Nanobody variants against a bacterial TrpR-like protein

Target, a TrpR-like protein from Bacteria: MAKTERKERSQALYETILKLKDLDECRKFFEDLCTPTELQSMEQRFDVAVYLQQGLVYLDILEKTGASSATISRVRRSMLEGGAGGVVRDIIIREGLDKKD

Starting nanobody, numbered sequentially like the target: QVQLVETGGGLVQAGGSLRLSCAASGSTYSLLGMGWFRQAPGKEREFVATIALYYGNTYYADSVKGRFTISRDNGKNMVYLQMHSLKPEDTAIYYCAASSRFRLRSAEEANYWGQGTQVTVSS

Predicted starting complex, target first:
Amino acid sequence: MAKTERKERSQALYETILKLKDLDECRKFFEDLCTPTELQSMEQRFDVAVYLQQGLVYLDILEKTGASSATISRVRRSMLEGGAGGVVRDIIIREGLDKKD
Amino acid sequence: QVQLVETGGGLVQAGGSLRLSCAASGSTYSLLGMGWFRQAPGKEREFVATIALYYGNTYYADSVKGRFTISRDNGKNMVYLQMHSLKPEDTAIYYCAASSRFRLRSAEEANYWGQGTQVTVSS
């Protein structure tokens, strides 16, 4: 098989995301670009990230989100080890979603 | 575009209990935080309790912790404040508030307000 060449990552998408004005526009923007399944997967991974940050165990996270243990493990690894993974964790903490009063 | 309606206020003896309800209608899909503030005569409106609607995180003022419980229905259109061990100092107009923020802790963060419901605690 021929080697797959890497393409330089586009910046245009991320610069356009920075121009979104509010939640309604943001939701519609992603609905325009993504299939429902793609959105559900991203939303599930974010929910998993929130529940991991709250300290829930994998069984509880599965019950709340339907995510597989493989998905939960991948989200955990991304939040701890990835170069960009800390951003999601930092935002979750900044917004207070990691706390239960 | 969002309307908030409080019910459940009234007169109660010290040590008693009340349950406040807030119904949200209109374009409610954009709401992320919802809850209660209160204003006693001559005082500024103060934070009481709020809930992050989707994830269920709750936040309480120190003065009400252990006595008040905020909760929501599964549809995220109703929020309740269960008040126990009421004190005369809890006397105030209680306002439902809603926000596009998960953690709604100050009046400046609220996007929508209800009309208020009076709670009076007699000694």

Every structure and binding outcome here was computed, and none was measured.

1. The first mutant was Y59→V/R103→H. Nanobody Y59, in CDR2, hydrogen-bonded to the backbone of target G96, while R103, in CDR3, grazed target E95 and G96. Predicted affinity was essentially unchanged, and the starting design remained the running best. V59, lacking a hydroxyl, merely brushed target D101, and H103 stayed peripheral, suggesting that neither original side chain was yet essential.

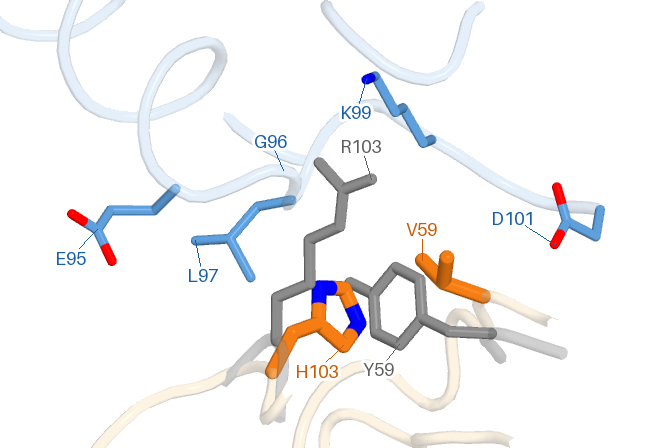
Y59→V/R103→H near target E95, G96 and D101, with old side chains gray, new ones orange and target residues blue. Only one of the repeated predictions is pictured each time, with dashes for its possible hydrogen bonds; only those that persist from model to model count as bonds in the text.

2. Y55→T/N57→Y altered CDR2. Y55 lay against target F46, D47, V50, Y51 and L97 and hydrogen-bonded to D47; N57 bonded to target Q54 and the backbone of L97 and K99. The mutant came out behind in the prediction. It could not be placed reliably, perhaps because threonine is too small to cover that largely hydrophobic patch, although Y57 may have contributed.

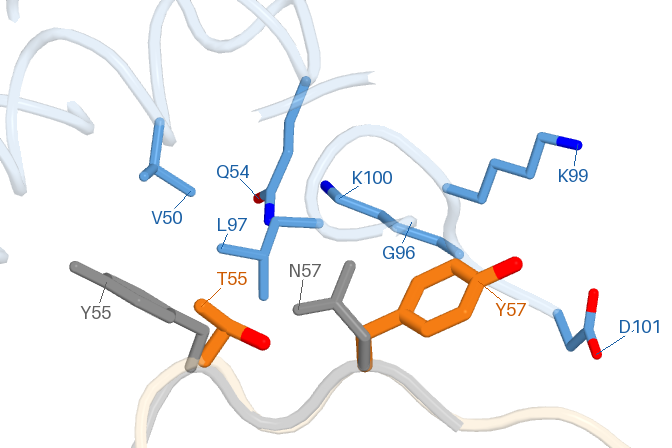
Y55→T/N57→Y laid onto the earlier pose, near target V50, Q54, L97 and K99.

3. Y55→I/Y59→R replaced the tyrosine on that patch and the one bonded to target G96. Predicted affinity decreased, and no dependable pose emerged. Since Y59 had already been replaced without evident cost, suspicion fell on I55, which is hydrophobic but lacks tyrosine's ring and hydroxyl.

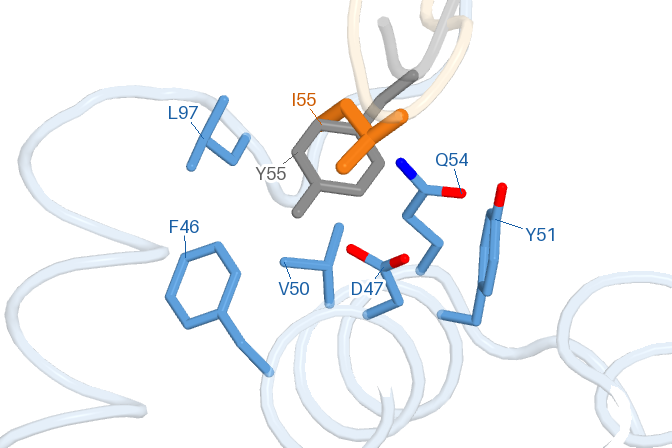
Y55→I beside target F46, D47, V50, Y51 and L97.

4. In L32→I/T58→P, the CDR1 leucine had no persistent target contact, and T58 shared a backbone hydrogen bond with target D101. The modelled interface improved, making this the running best. I32 met target L23, and P58 rested against D101. Nanobody S100 and R101 gained bonds to the target backbone at L20, K21 and L23, while other contacts, including that of nanobody N57 with target Q54, lapsed. The wider grip may explain the gain, which could not be assigned to either replacement.

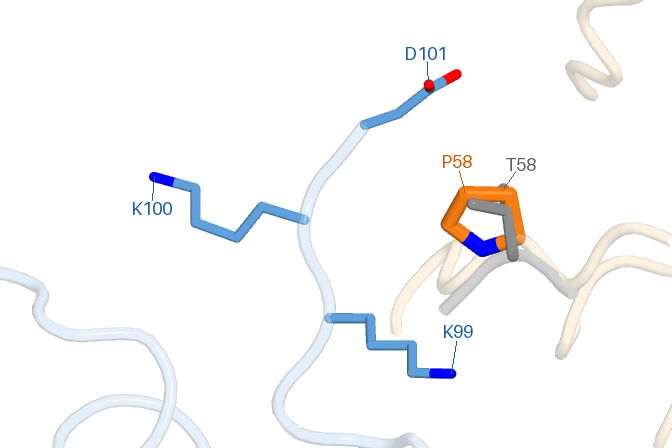
T58→P near target K99, K100 and D101, with the old binder laid onto the new pose.

5. Y54→R/S106→T changed a CDR2 tyrosine hydrogen-bonded to target D47 and a CDR3 serine with no steady contact. The prediction put this mutant behind. Arginine can in principle pair with aspartate, but the pose was too uncertain to show why this combination suffered.

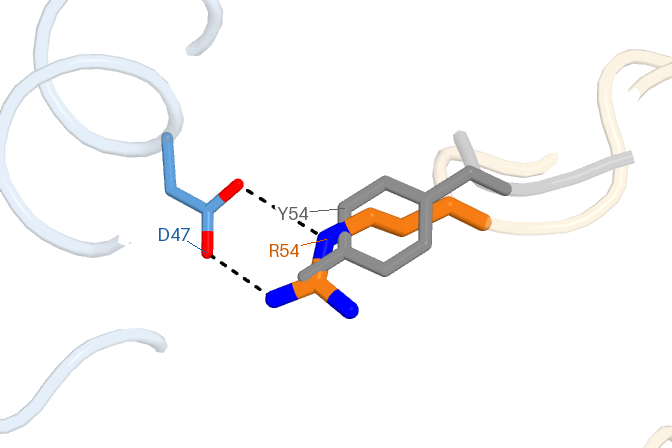
Y54→R beside target D47.

6. Next came N57→Q/R105→A. N57 touched target G96 and L97 and bonded to the backbone of L97 and K99, while R105 bonded to that of target E95. Predicted affinity fell sharply, with no credible pose. Alanine cannot make arginine's side-chain bonds, and the longer glutamine may have fitted differently, so either could have loosened the hold on the target's C-terminal tail.

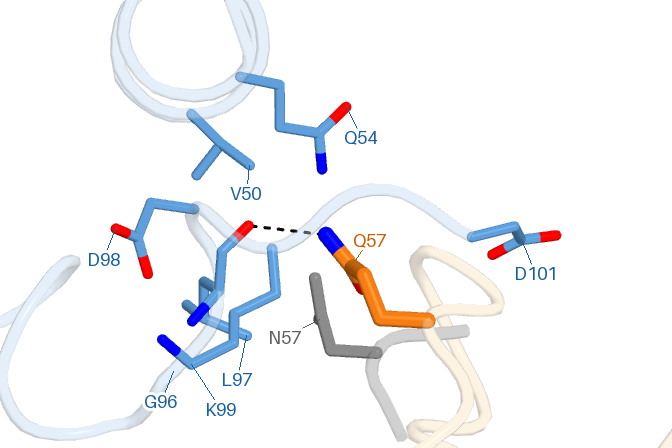
N57→Q near target G96, L97 and K99.

7. Y54→R/R103→F replaced the tyrosine bonded to target D47 and an arginine that now formed a salt bridge with target E95 and lay against L97. The modelled interface deteriorated greatly. Both polar anchors had changed at once, but without a trustworthy pose the cause remained unclear.

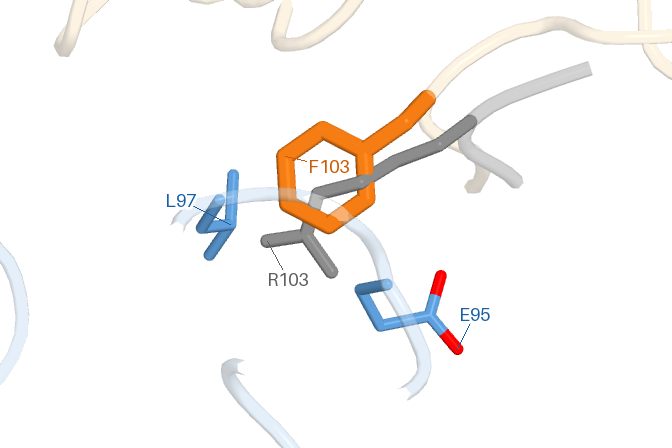
R103→F beside target E95 and L97.

8. Y29→F/R103→F combined the same replacement of the salt-bridging arginine with one in CDR1, where the backbone of Y29 bonded to target R27. This mutant came out behind in the prediction. F29 only skimmed target L23 and R27, and F103 lay against E95 and L97. In this setting, the ring's contacts apparently did not offset the lost polar bonds.

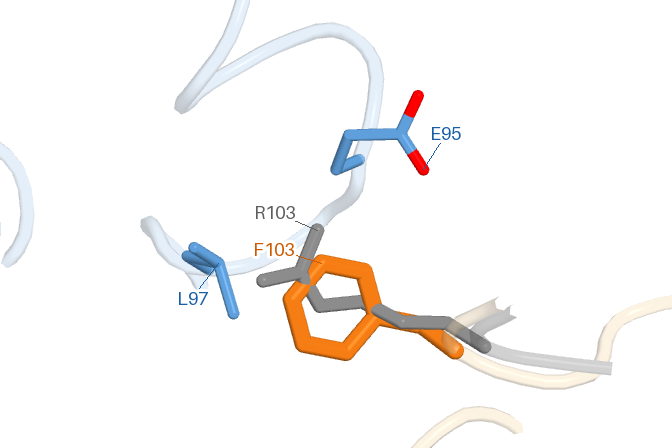
R103→F with target E95 and L97.

9. S100→R/R101→S swapped neighbours in CDR3. S100 shared a backbone bond with target L23, and R101 bonded to the backbone of target L20 and K21. Predicted affinity decreased. Neither new residue held the target, and the pose shifted, separating nanobody I32 from L23 while CDR2 gained bonds to target D101. The arginine's placement apparently mattered, since net charge was unchanged.

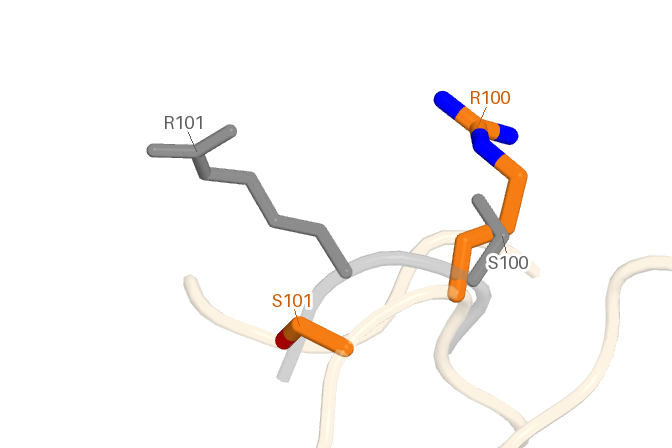
S100→R/R101→S, with the old binder laid onto the new pose and no target residue close enough to draw.

10. L31→I/R103→F changed a CDR1 leucine that grazed target L23 and the arginine paired with target E95. Predicted affinity increased, and the mutant became the running best. I31 made no lasting contact, but F103 spread over E95, G96 and L97. Nanobody P58 and Y59 gained backbone-directed bonds to target D101 and K99, respectively, while I32 left L23. A flat ring plausibly suits this stretch of tail, although the earlier F103 mutants suggested that its value depended on the accompanying replacement.

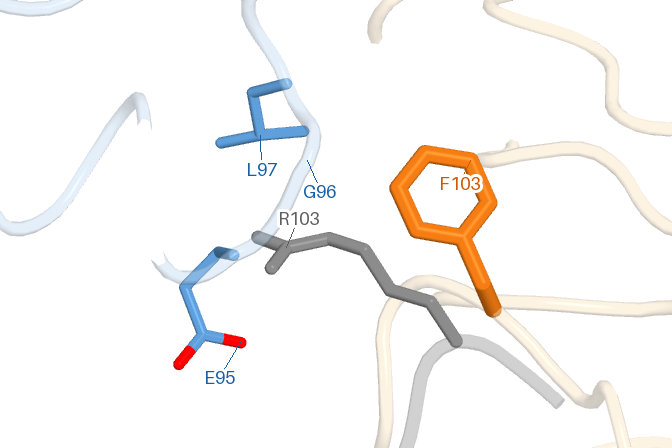
R103→F near target E95, G96 and L97, with the old binder laid onto the new pose.

11. N57→R/P58→E returned to CDR2, where N57 bonded to target Q54 and the tail backbone, and P58 touched target K100 and shared a backbone bond with D101. The prediction was about level, so the running best stood. R57 stretched along Q54 and L97 through K100, bonding to the D98 and K99 backbone. E58 scarcely reached D101, which formed a salt bridge with nanobody K65. Gains and losses seemingly cancelled.

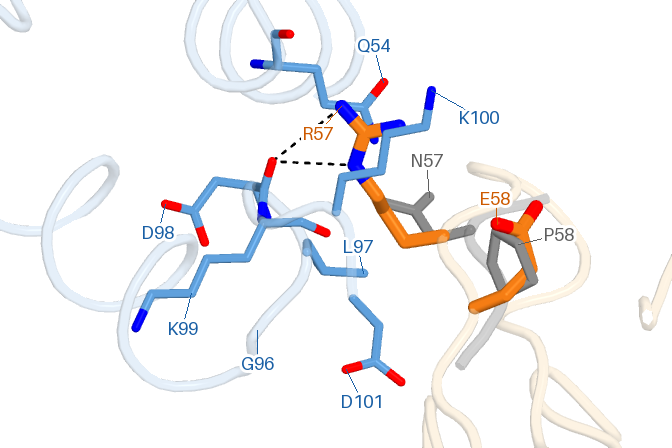
N57→R/P58→E along target Q54 and L97 through D101.

12. In Y29→F/F103→R, the tyrosine touched target D24 and bonded through its backbone to R27, while the phenylalanine covered target E95, G96 and L97. The modelled interface deteriorated markedly. F29 only brushed R27, and R103 grazed E95 and G96 without recovering its salt bridge. Nanobody Y59 also lost its bond to target K99. Removing the ring from the tail was a plausible cause, though not an isolated one.

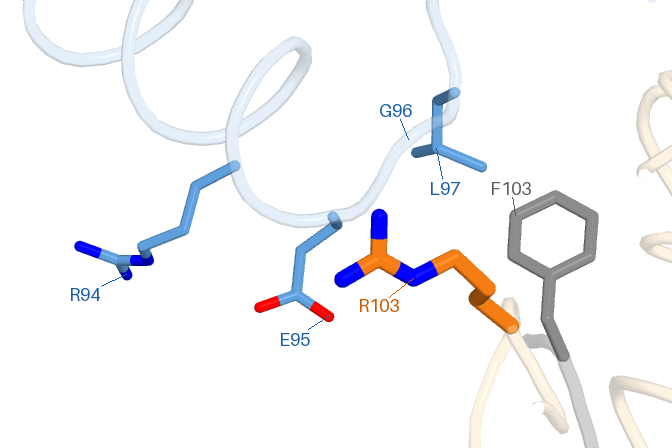
F103→R near target E95, G96 and L97.

13. Y29→V/F103→L put aliphatic residues in place of the same rings, one beside target D24 and R27, the other over E95 through L97. Predicted affinity decreased. V29 made only glancing contacts, L103 retained just G96, and nanobody N57 and Y59 lost bonds to the tail backbone. Hydrophobicity without a broad aromatic face seemed insufficient at one or both positions.

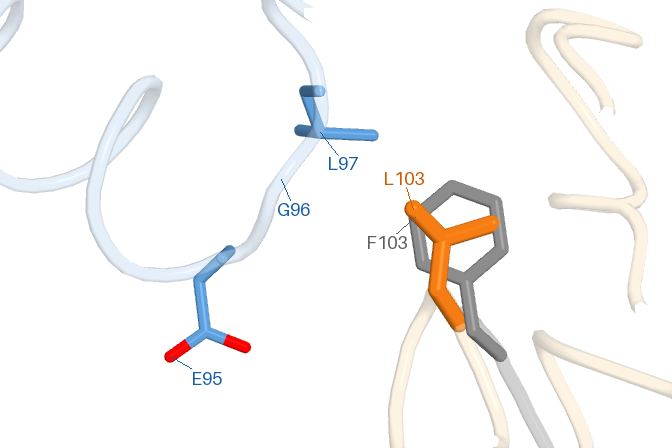
F103→L near target E95, G96 and L97.

14. Y55→R/F102→H replaced the tyrosine on the patch around target F46 and V50, along with a CDR3 phenylalanine touching target L97. The mutant fell far behind in the prediction and had no reliable pose. Both replacements brought more polar groups to hydrophobic surfaces, probably a poor match despite the nearby target D47.

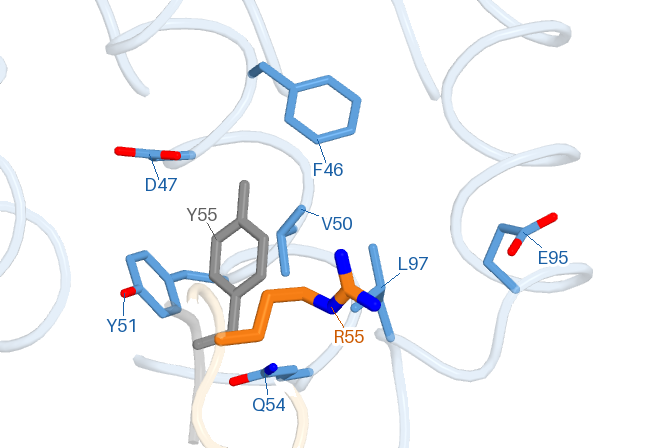
Y55→R laid onto the earlier pose, near target F46, D47, V50, Y51 and L97.

15. Y29→F/Y54→R changed the tyrosine contacting target D24 and R27 and the one hydrogen-bonded to target D47. The modelled interface improved, giving a new running best. F29 lay against R27 and kept the backbone bond, R54 formed a salt bridge with D47, and nanobody N57 regained contact with target L97. Charge pairing offered a likely explanation, but both replacements had appeared in losing mutants, so the benefit seemed specific to this combination and background.

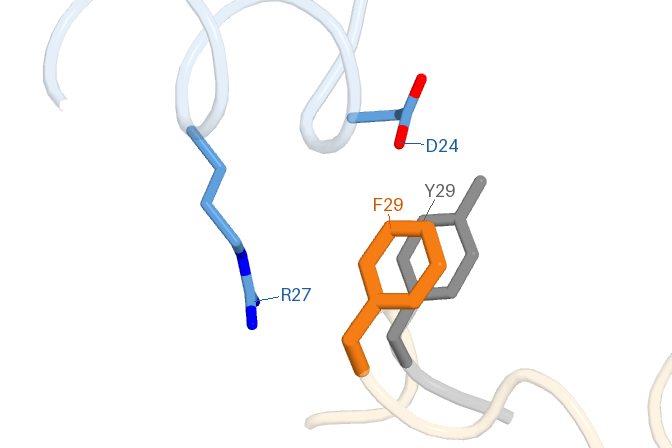
Y29→F beside target D24 and R27.

16. F29→N/F102→H replaced the ring against target R27 and the ring against target E95 and L97. Predicted affinity dropped steeply. Neither new residue kept a steady contact, and nanobody P58 and Y59 lost their bonds to target D101, G96 and K99, although Y59 found the E95 backbone. The smaller, more polar side chains probably could not supply the same packing.

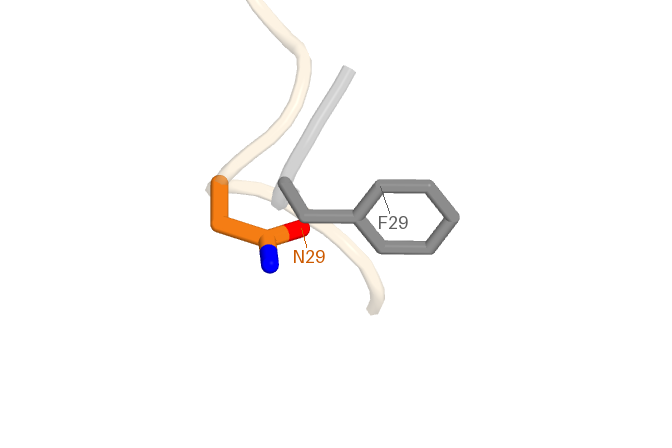
F29→N, with the old binder laid onto the new pose and no target residue close enough to draw.

17. M34→S/N111→D altered CDR1 and CDR3 residues that had no persistent target contact. Predicted affinity barely moved, and the running best was retained. The new residues also stayed clear of the target, which probably explained the tolerance.

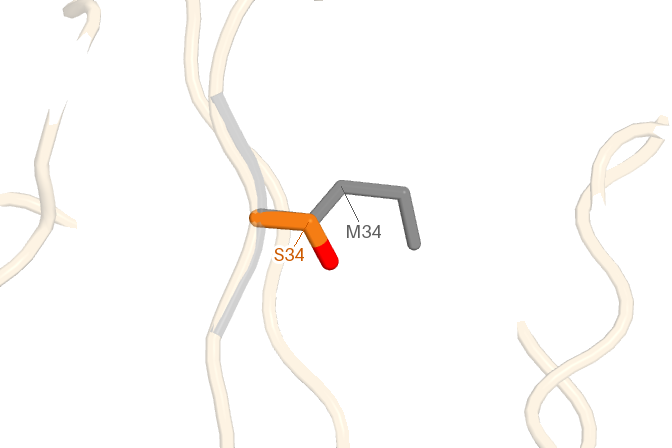
M34→S, with no target residue close enough to draw.

The best design overall was mutant 15, carrying Y29→F/L31→I/L32→I/Y54→R/T58→P/R103→F. It came out far ahead of the start in the prediction, with a moderately confident interface.

Final nanobody: QVQLVETGGGLVQAGGSLRLSCAASGSTFSIIGMGWFRQAPGKEREFVATIALRYGNPYYADSVKGRFTISRDNGKNMVYLQMHSLKPEDTAIYYCAASSRFFLRSAEEANYWGQGTQVTVSS

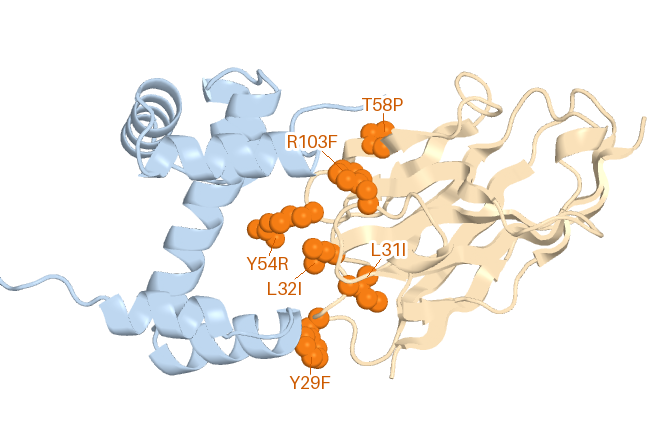
The final complex, with the target pale blue, the nanobody pale orange and side chains differing from the start as orange spheres.

The predictions favored a nanobody that held both the target's helical patch and its tail. On the patch, they favored tyrosine at nanobody position 55, covering target F46, V50, Y51 and L97 while bonding to D47. Arginine at 54 paired with D47, though only in the final background, and an aromatic residue at 29 suited the region of target R27.

Along the tail, the predictions favored phenylalanines at nanobody positions 102 and 103 against target E95 through L97, the latter in combination with I31. Hydrogen bonds came from nanobody N57, or arginine in its place, and from P58, Y59 and Y60, while framework K65 paired with target D101. The changes to avoid were replacing Y55, putting histidine at 102, and giving up the rings at 29 and 103 in the later designs. Because replacements were always made in pairs, and several fared differently with different partners, these preferences applied to combinations more securely than to single residues.